Mutations in a nanobody designed against a Thermotogaceae RNA-binding protein

Target, an RNA-binding protein from Thermotogaceae: MPTDDEELVQQLIQIESELDRALEREDFERMNMLLEQRELLLKTLSKIPEELANNIIEADRVRLEKMKNFMENIKNQALQTRTSQAALKSYSNLQEGTKLDERK

Starting nanobody (numbered sequentially, not by antibody convention): QVQLVESGGGLVRPGGSLRLSCAASGSDIRFVNMGWYRQAPGKQRELVARIGLPDVTKYADSVKGRFTISRDNAKNAVYLQMNSLKPEDTAVYYCNARAATKGGEHYWGQGTQVTVSS

Backbone model:
Amino acid sequence: MPTDDEELVQQLIQIESELDRALEREDFERMNMLLEQRELLLKTLSKIPEELANNIIEADRVRLEKMKNFMENIKNQALQTRTSQAALKSYSNLQEGTKLDERK
Amino acid sequence: QVQLVESGGGLVRPGGSLRLSCAASGSDIRFVNMGWYRQAPGKQRELVARIGLPDVTKYADSVKGRFTISRDNAKNAVYLQMNSLKPEDTAVYYCNARAATKGGEHYWGQGTQVTVSS
Repeated sequence: MPTDDEELVQQLIQIESELDRALEREDFERMNMLLEQRELLLKTLSKIPEELANNIIEADRVRLEKMKNFMENIKNQALQTRTSQAALKSYSNLQEGTKLDERK
Repeated sequence: QVQLVESGGGLVRPGGSLRLSCAASGSDIRFVNMGWYRQAPGKQRELVARIGLPDVTKYADSVKGRFTISRDNAKNAVYLQMNSLKPEDTAVYYCNARAATKGGEHYWGQGTQVTVSS
């Protein structure tokens, strides 16, 4: 029968796979749950295979870059919305100004 | 405190099916290894199925392909679907919770009787 450590390592490996799936689907609630589960397992394990630890570190670097790009896209979409609203307000104000031209 | 309440046991003919349920309280099953064990009279309690984080499963050889463990995080419940039941599956079935820690404490329900008989 596998040891407790072997079972927890198997759980870590599956969490890593599920993290990448959750990120692809932009399921950040699931990502947060998986990261919390991972933190629990990492604190519990007395020894993590070095190759797995290195793979997690590298995967997190890639995940963080993808998250950064996602956050920048959201920010840009919000700025576009604000610019569009400002343009609509300016258009409305110009229409009111042309009403002044219609006065006698 | 952690409390586990099993249900769904009963008498069934060989080849039949049962679904056991375990409602958990006092612990969030998303962060705990959950499982089902069974004990027949005069025998030691044995693992039937375990579901770990995030949903890694393990089954006793005697039940592989016939039993399926699953969890419903919203209901904080774990299930054991038992198909193609055999007389040797007759036992008291116990829900188990164990912290996802090395050597973590086991918590047990009171058990539910499953009897497979002609």

Nothing here is measured: all structures and effects on binding are model predictions.

Variant 1. K58→R + T101→V + K102→R is made on the starting nanobody, the parent until a variant outperforms it. Binder K58 grazes target P2, binder T101 grazes target T44, and binder K102 rests on T44 and forms a salt bridge with target D5. The predicted effect on binding is about null. R58 packs against target P2 and pairs with E7, V101 remains peripheral, and R102 keeps the D5 bridge while trading T44 for D4. The added contacts bring no net benefit, and the parent stays.

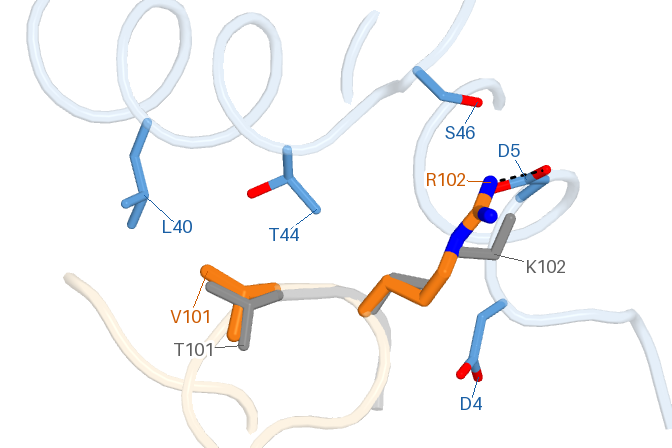
K102→R and T101→V near target D4, D5 and T44, with old side chains gray, new ones orange and target residues blue. In every panel, a dashed line is a polar contact in that particular model; the text follows the consensus of the predictions, so the two can differ.

Variant 2. F31→H + R50→T + L53→I spans CDR1 and CDR2. Binder F31 lies against target M33, E36 and Q37, and binder R50 pairs with target E7. Binder L53 contacts target Q37 and L41, and its backbone hydrogen-bonds to Q11. For this binder, the mutations are predicted to hinder binding severely. No reliable pose emerges. Threonine cannot replace the salt bridge, which may contribute.

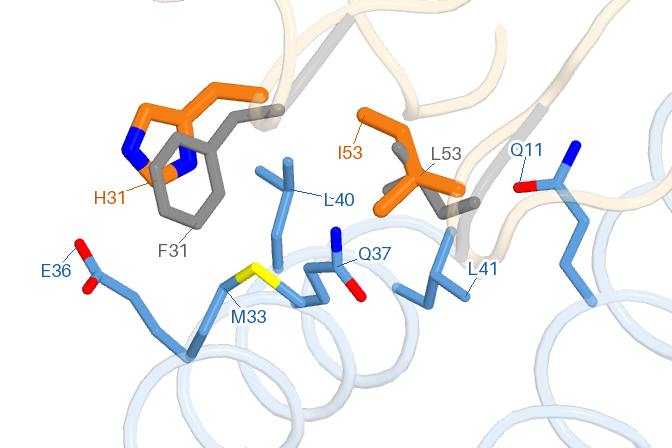
F31→H and L53→I overlaid on the parent's pose, near target M33, Q37 and L41.

Variant 3. F31→H + L53→Y + T101→N alters the binder's contacts with target M33, Q37 and L41, and its light touch on T44. This form is predicted to grip the target far less tightly. Its placement is uncertain. Tyrosine may be too bulky for the leucine's site, though the mutations cannot be separated.

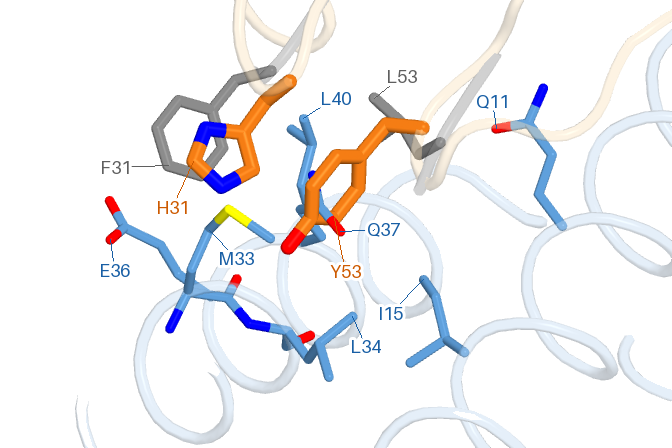
L53→Y and F31→H overlaid on the parent's pose, near target Q11, M33 and Q37.

Variant 4. R30→E + G52→D + L53→V replaces binder R30, which rests on target M33 and hydrogen-bonds to Q37 through its backbone. It also replaces G52, which skims target Q11, and L53, beside target L41. Predicted binding worsens sharply. The model settles on no pose. Added acids may suit this already acidic target poorly, and valine has less reach than leucine.

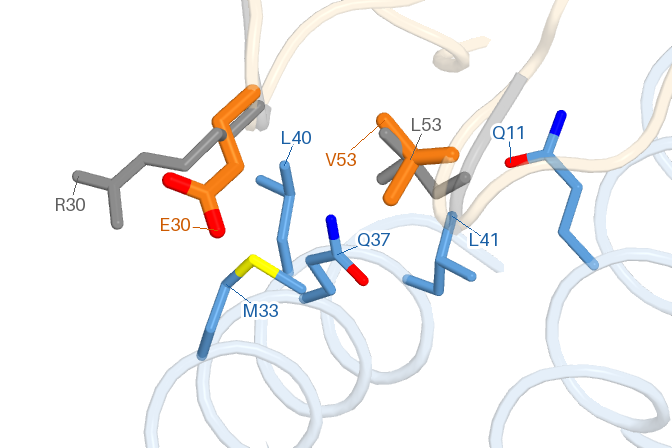
L53→V and R30→E overlaid on the parent's pose, near target M33, Q37 and L41.

Variant 5. N33→Y + P54→Y + A100→Y introduces tyrosine into each CDR. Binder N33 hydrogen-bonds to target Q11, binder P54 nestles against target Q14, I15 and L34, and the backbone of binder A100 hydrogen-bonds to target T44. The predicted effect is much weaker binding. No dependable complex results, possibly because large rings crowd sites that held small residues.

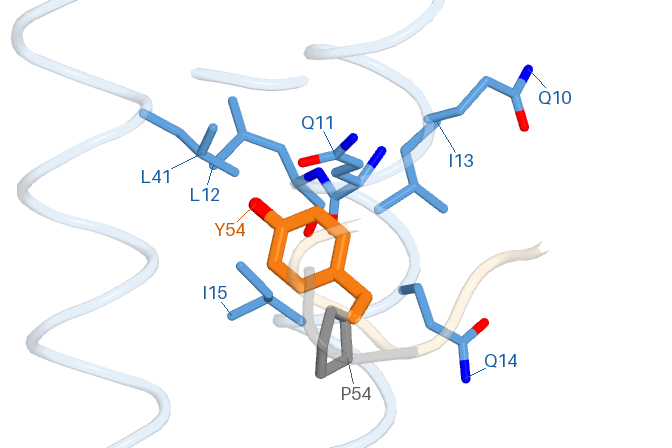
P54→Y overlaid on the parent's pose, near target Q11, Q14 and I15.

Variant 6. R30→Q + T101→P + G103→F changes binder R30, on target M33, along with T101, which brushes target T44, and G103, which has no lasting contact. Relative to the parent, the predicted interaction is far weaker. The pose is unresolved, and the sparse original contacts explain little. Adding proline and removing glycine might distort CDR3.

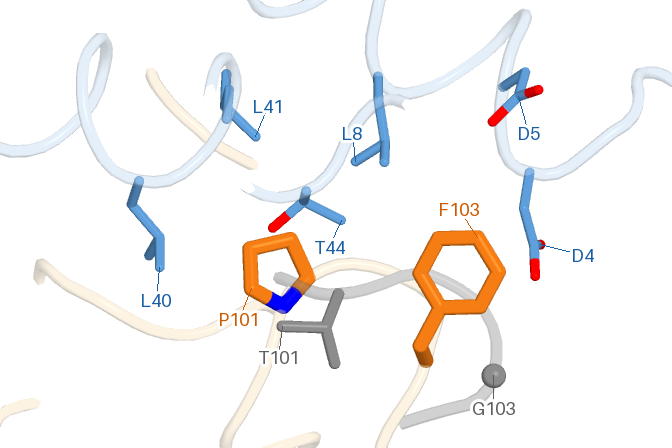
G103→F and T101→P overlaid on the parent's pose, near target D4, L8 and T44.

Variant 7. P54→L + A100→E + T101→S replaces the binder's proline against target I15 and L34 and its neighboring residues at target T44. The predicted effect on binding is strongly unfavorable. No binding mode is well supported. Leucine preserves hydrophobicity, so the proline's shape may matter, although the new charge at binder position 100 could also be responsible.

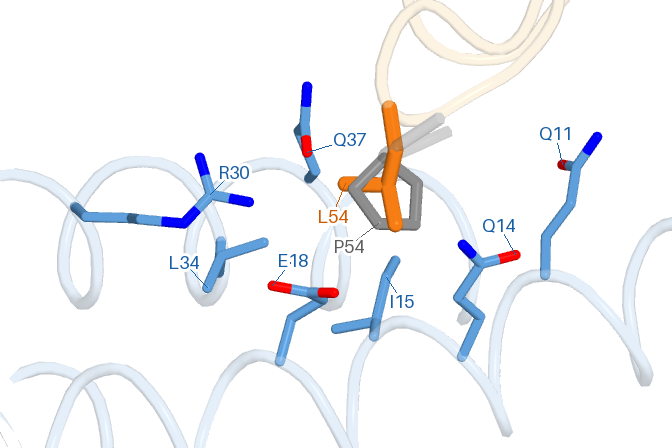
P54→L near target Q14, I15 and L34.

Variant 8. R50→T + L53→N + P54→F changes the CDR2 residues that pair with target E7 and cover target L41, I15 and L34. For this binder, the combination is expected to hinder binding greatly. The model cannot place it with confidence. Losing a charge pair while reshaping the hydrophobic contact is a plausible cause.

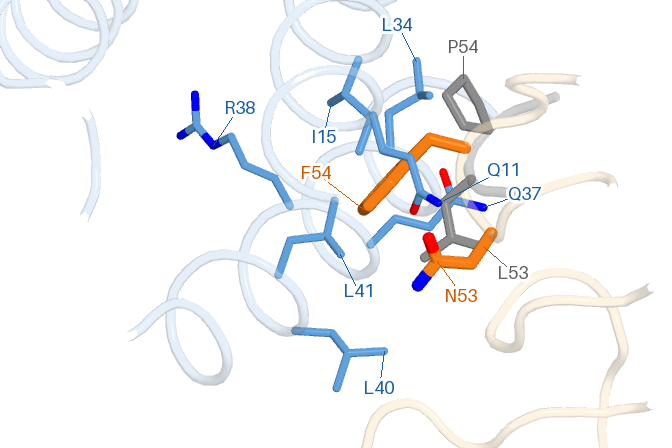
P54→F and L53→N overlaid on the parent's pose, near target I15, L34 and L41.

Variant 9. N33→R + G52→W + T101→I replaces binder N33 and G52, both at target Q11, and binder T101, at the edge of target T44. This form is predicted to hold the target much less tightly. Its orientation is undetermined. Arginine and tryptophan may need more room than the space around target Q11 allows.

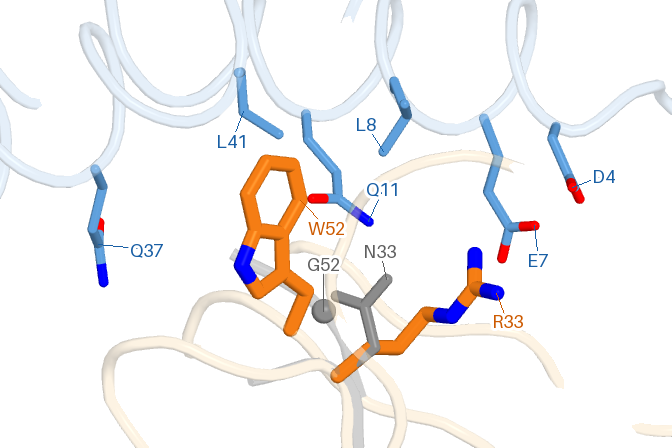
G52→W and N33→R overlaid on the parent's pose, near target E7, L8 and Q11.

Variant 10. N33→M + P54→G + K102→R alters the binder's hydrogen bond to target Q11, its packing on I15 and L34, and its salt bridge to D5. Modelled binding worsens greatly. No trustworthy pose is found. K102→R is tolerated in variant 1, so suspicion falls on the other mutations: methionine cannot reproduce the hydrogen bond, and glycine removes packing surface and rigidity.

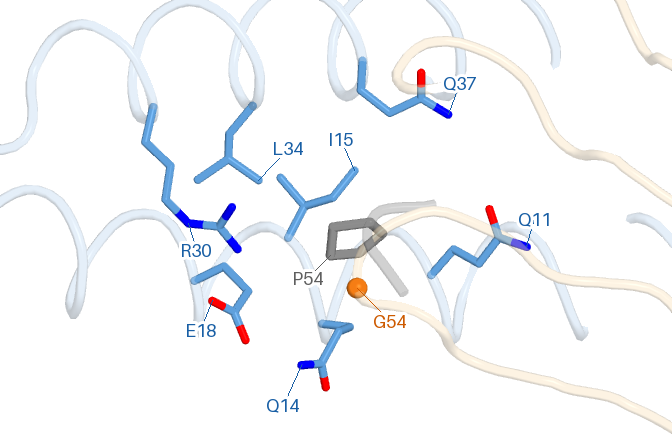
P54→G near target Q14, I15 and L34.

Variant 11. R98→D + A100→Y + G103→S lies within CDR3, where binder R98 forms a salt bridge with target D4, binder A100 bonds to target T44, and binder G103 makes no stable contact. The expected effect is far weaker binding. The complex is poorly defined. Aspartate would turn attraction to target D4 into repulsion, and tyrosine may add crowding.

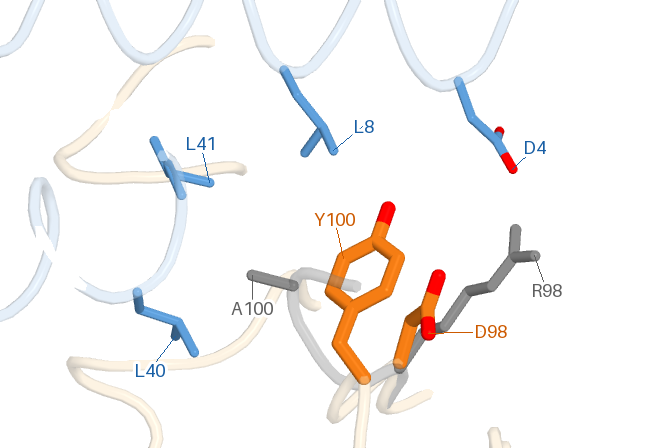
A100→Y and R98→D overlaid on the parent's pose, near target D4, L8 and L41.

Variant 12. F31→H + L53→Q + A100→Q puts polar side chains where the binder meets target M33, L41 and T44. Relative to the parent, the computed interaction is much weaker. No convincing pose appears. Lost hydrophobic contact may contribute, but F31→H always accompanies a mutation of binder L53, so its own effect is unknown.

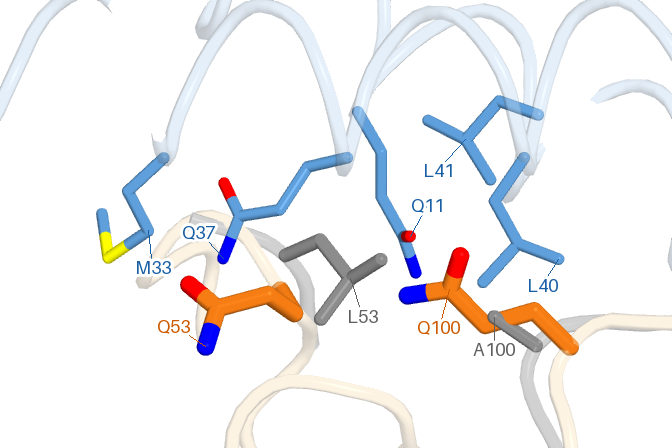
L53→Q and A100→Q overlaid on the parent's pose, near target Q37, L40 and L41.

Variant 13. R50→Y + L53→M + R98→L replaces the binder arginines paired with target E7 and D4, and the leucine on target L41. The predicted effect on binding is highly unfavorable. Docking is inconclusive. Methionine is a mild substitute for leucine, so removing positive charge opposite the target's acidic N-terminal region seems the likelier cause.

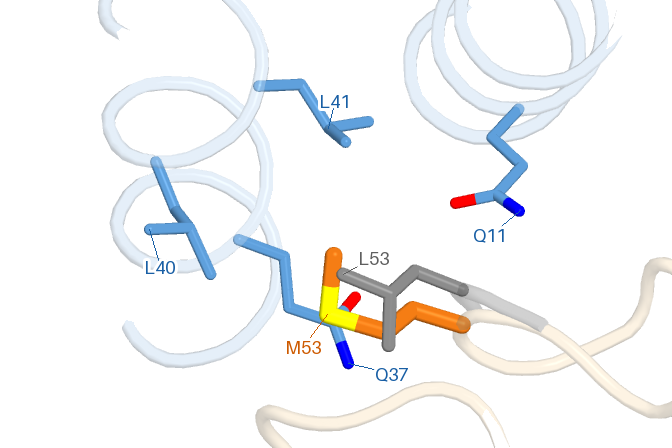
L53→M overlaid on the parent's pose, near target Q11, Q37 and L41.

Variant 14. R30→S + L53→H + T101→Q changes binder residues touching target M33, Q37, L41 and, faintly, T44. For this binder, the set is predicted to hinder binding severely. The pose is again unreliable. Every replacement of binder L53 so far shares this result, suggesting a close fit for leucine, though none is tested alone.

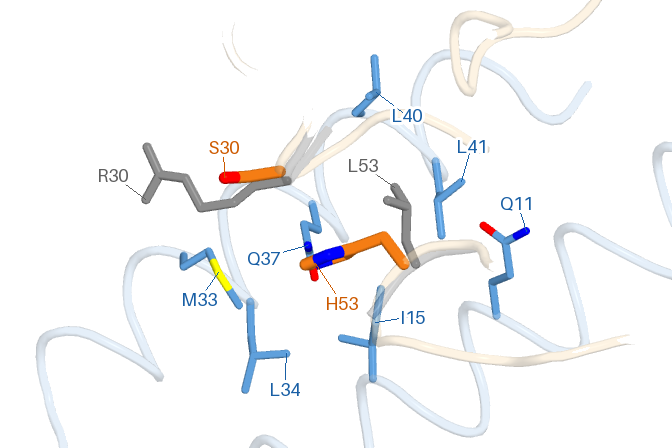
L53→H and R30→S overlaid on the parent's pose, near target M33, Q37 and L41.

Variant 15. F31→V + K58→R + K102→R replaces binder F31, against target M33, E36 and Q37, together with the lysines near target P2 and D5. This form is predicted to grip the target far more tightly, and it becomes the parent. The pose shifts. Binder V31 has no persistent contact, while binder R30 leaves target M33 and Q37 for L40. Binder V32 now packs against target L8 and hydrogen-bonds to Q11 through its backbone. R58 contacts target P2 and pairs with E7, and R102 gives up D5 to skim target K43 through S46. Both arginines also occur in variant 1, which suggests that removing the phenylalanine ring lets CDR1 settle differently. That variant also carries T101→V, however, so F31→V is not strictly isolated.

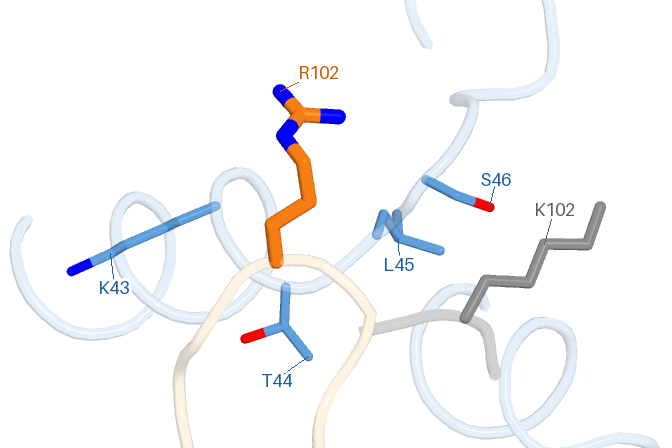
K102→R near target K43, T44, L45 and S46, with the previous binder overlaid on the new pose.

Variant 16. I29→V + N33→F + T101→V is made on variant 15. Binder I29 has no regular target contact, binder N33 hydrogen-bonds to target Q11, and binder T101 brushes target K43 and T44. Predicted binding improves, and this variant becomes the parent. F33 exchanges the hydrogen bond for packing against target E7 and L8, while V29 and V101 stay peripheral. Binder R102 gains a hydrogen bond to the target L45 backbone and packs on S46. Binder L53 loses contact with target L40, and binder R98 loses some contact with D4 but keeps its salt bridge. Covering target L8 with a ring plausibly helps, though no mutation is isolated. The similar N33→Y in variant 5 comes with other mutations and a different parent, so it is not a direct comparison.

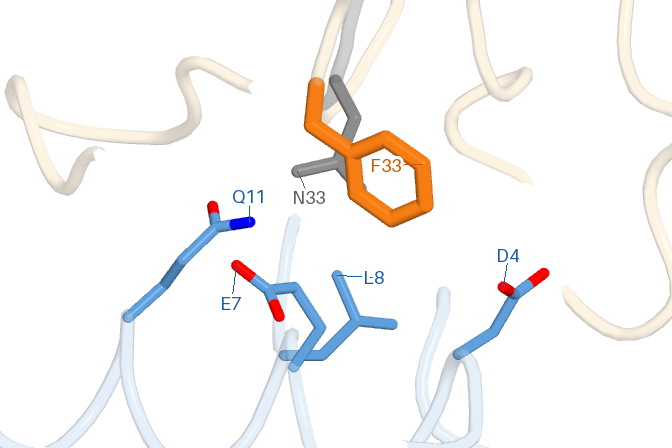
N33→F near target D4, E7, L8 and Q11.

Variant 17. R30→N + V32→I + R102→H is made on variant 16. Binder R30 pairs with target E36 and rests on L40. Binder V32 contacts target L8, L41 and T44, with a backbone hydrogen bond to Q11. Binder R102 bonds to the target L45 backbone and touches S46. The computed effect is much weaker binding, so the parent stays. N30 keeps target L40 but loses the salt bridge, I32 keeps its packing but loses the Q11 bond, and H102 lies on T44 and S46 without bonding to L45. Packing alone apparently does not compensate for these polar interactions.

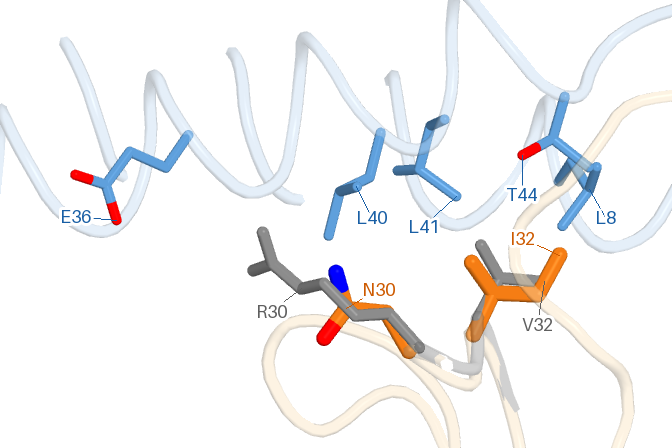
V32→I and R30→N near target L8, E36, L40, L41 and T44.

The best design is variant 16, which carries I29→V + F31→V + N33→F + K58→R + T101→V + K102→R. Its modelled interface is confident, and its predicted binding is far better than that of the starting nanobody.

Final sequence: QVQLVESGGGLVRPGGSLRLSCAASGSDVRVVFMGWYRQAPGKQRELVARIGLPDVTRYADSVKGRFTISRDNAKNAVYLQMNSLKPEDTAVYYCNARAAVRGGEHYWGQGTQVTVSS

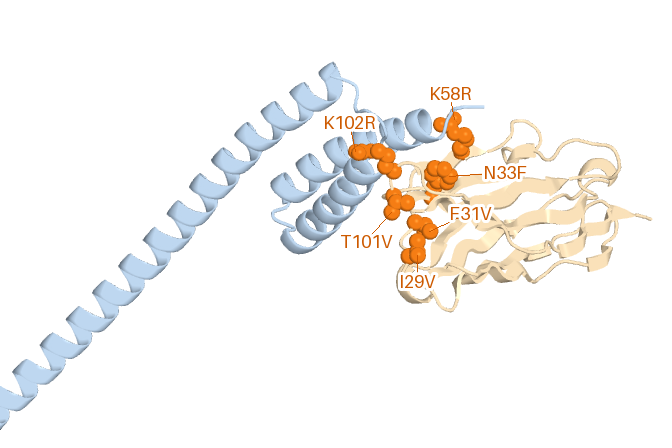
The final complex, with the target pale blue, the binder pale orange and side chains that differ from the start as orange spheres.

The predictions favor closely fitted hydrophobic side chains against the target's helices. Binder V32 and F33 cover target L8, binder V32 and L53 meet target L41, and binder P54 sits on target I15 and L34. The backbones of binder V32 and L53 bond to target Q11, and that of A100 bonds to T44. Around these contacts the predictions favor arginine: binder R50 and R58 at target E7, R98 at D4, R30 at E36, and R102 at the L45 backbone.

Although mutations are only tested in combination, the predictions also favor valine over phenylalanine at binder position 31 and the retention of small residues at 52 and 100. They argue against replacing binder L53 or P54, and against removing or reversing the positive charges that face the target's acidic residues.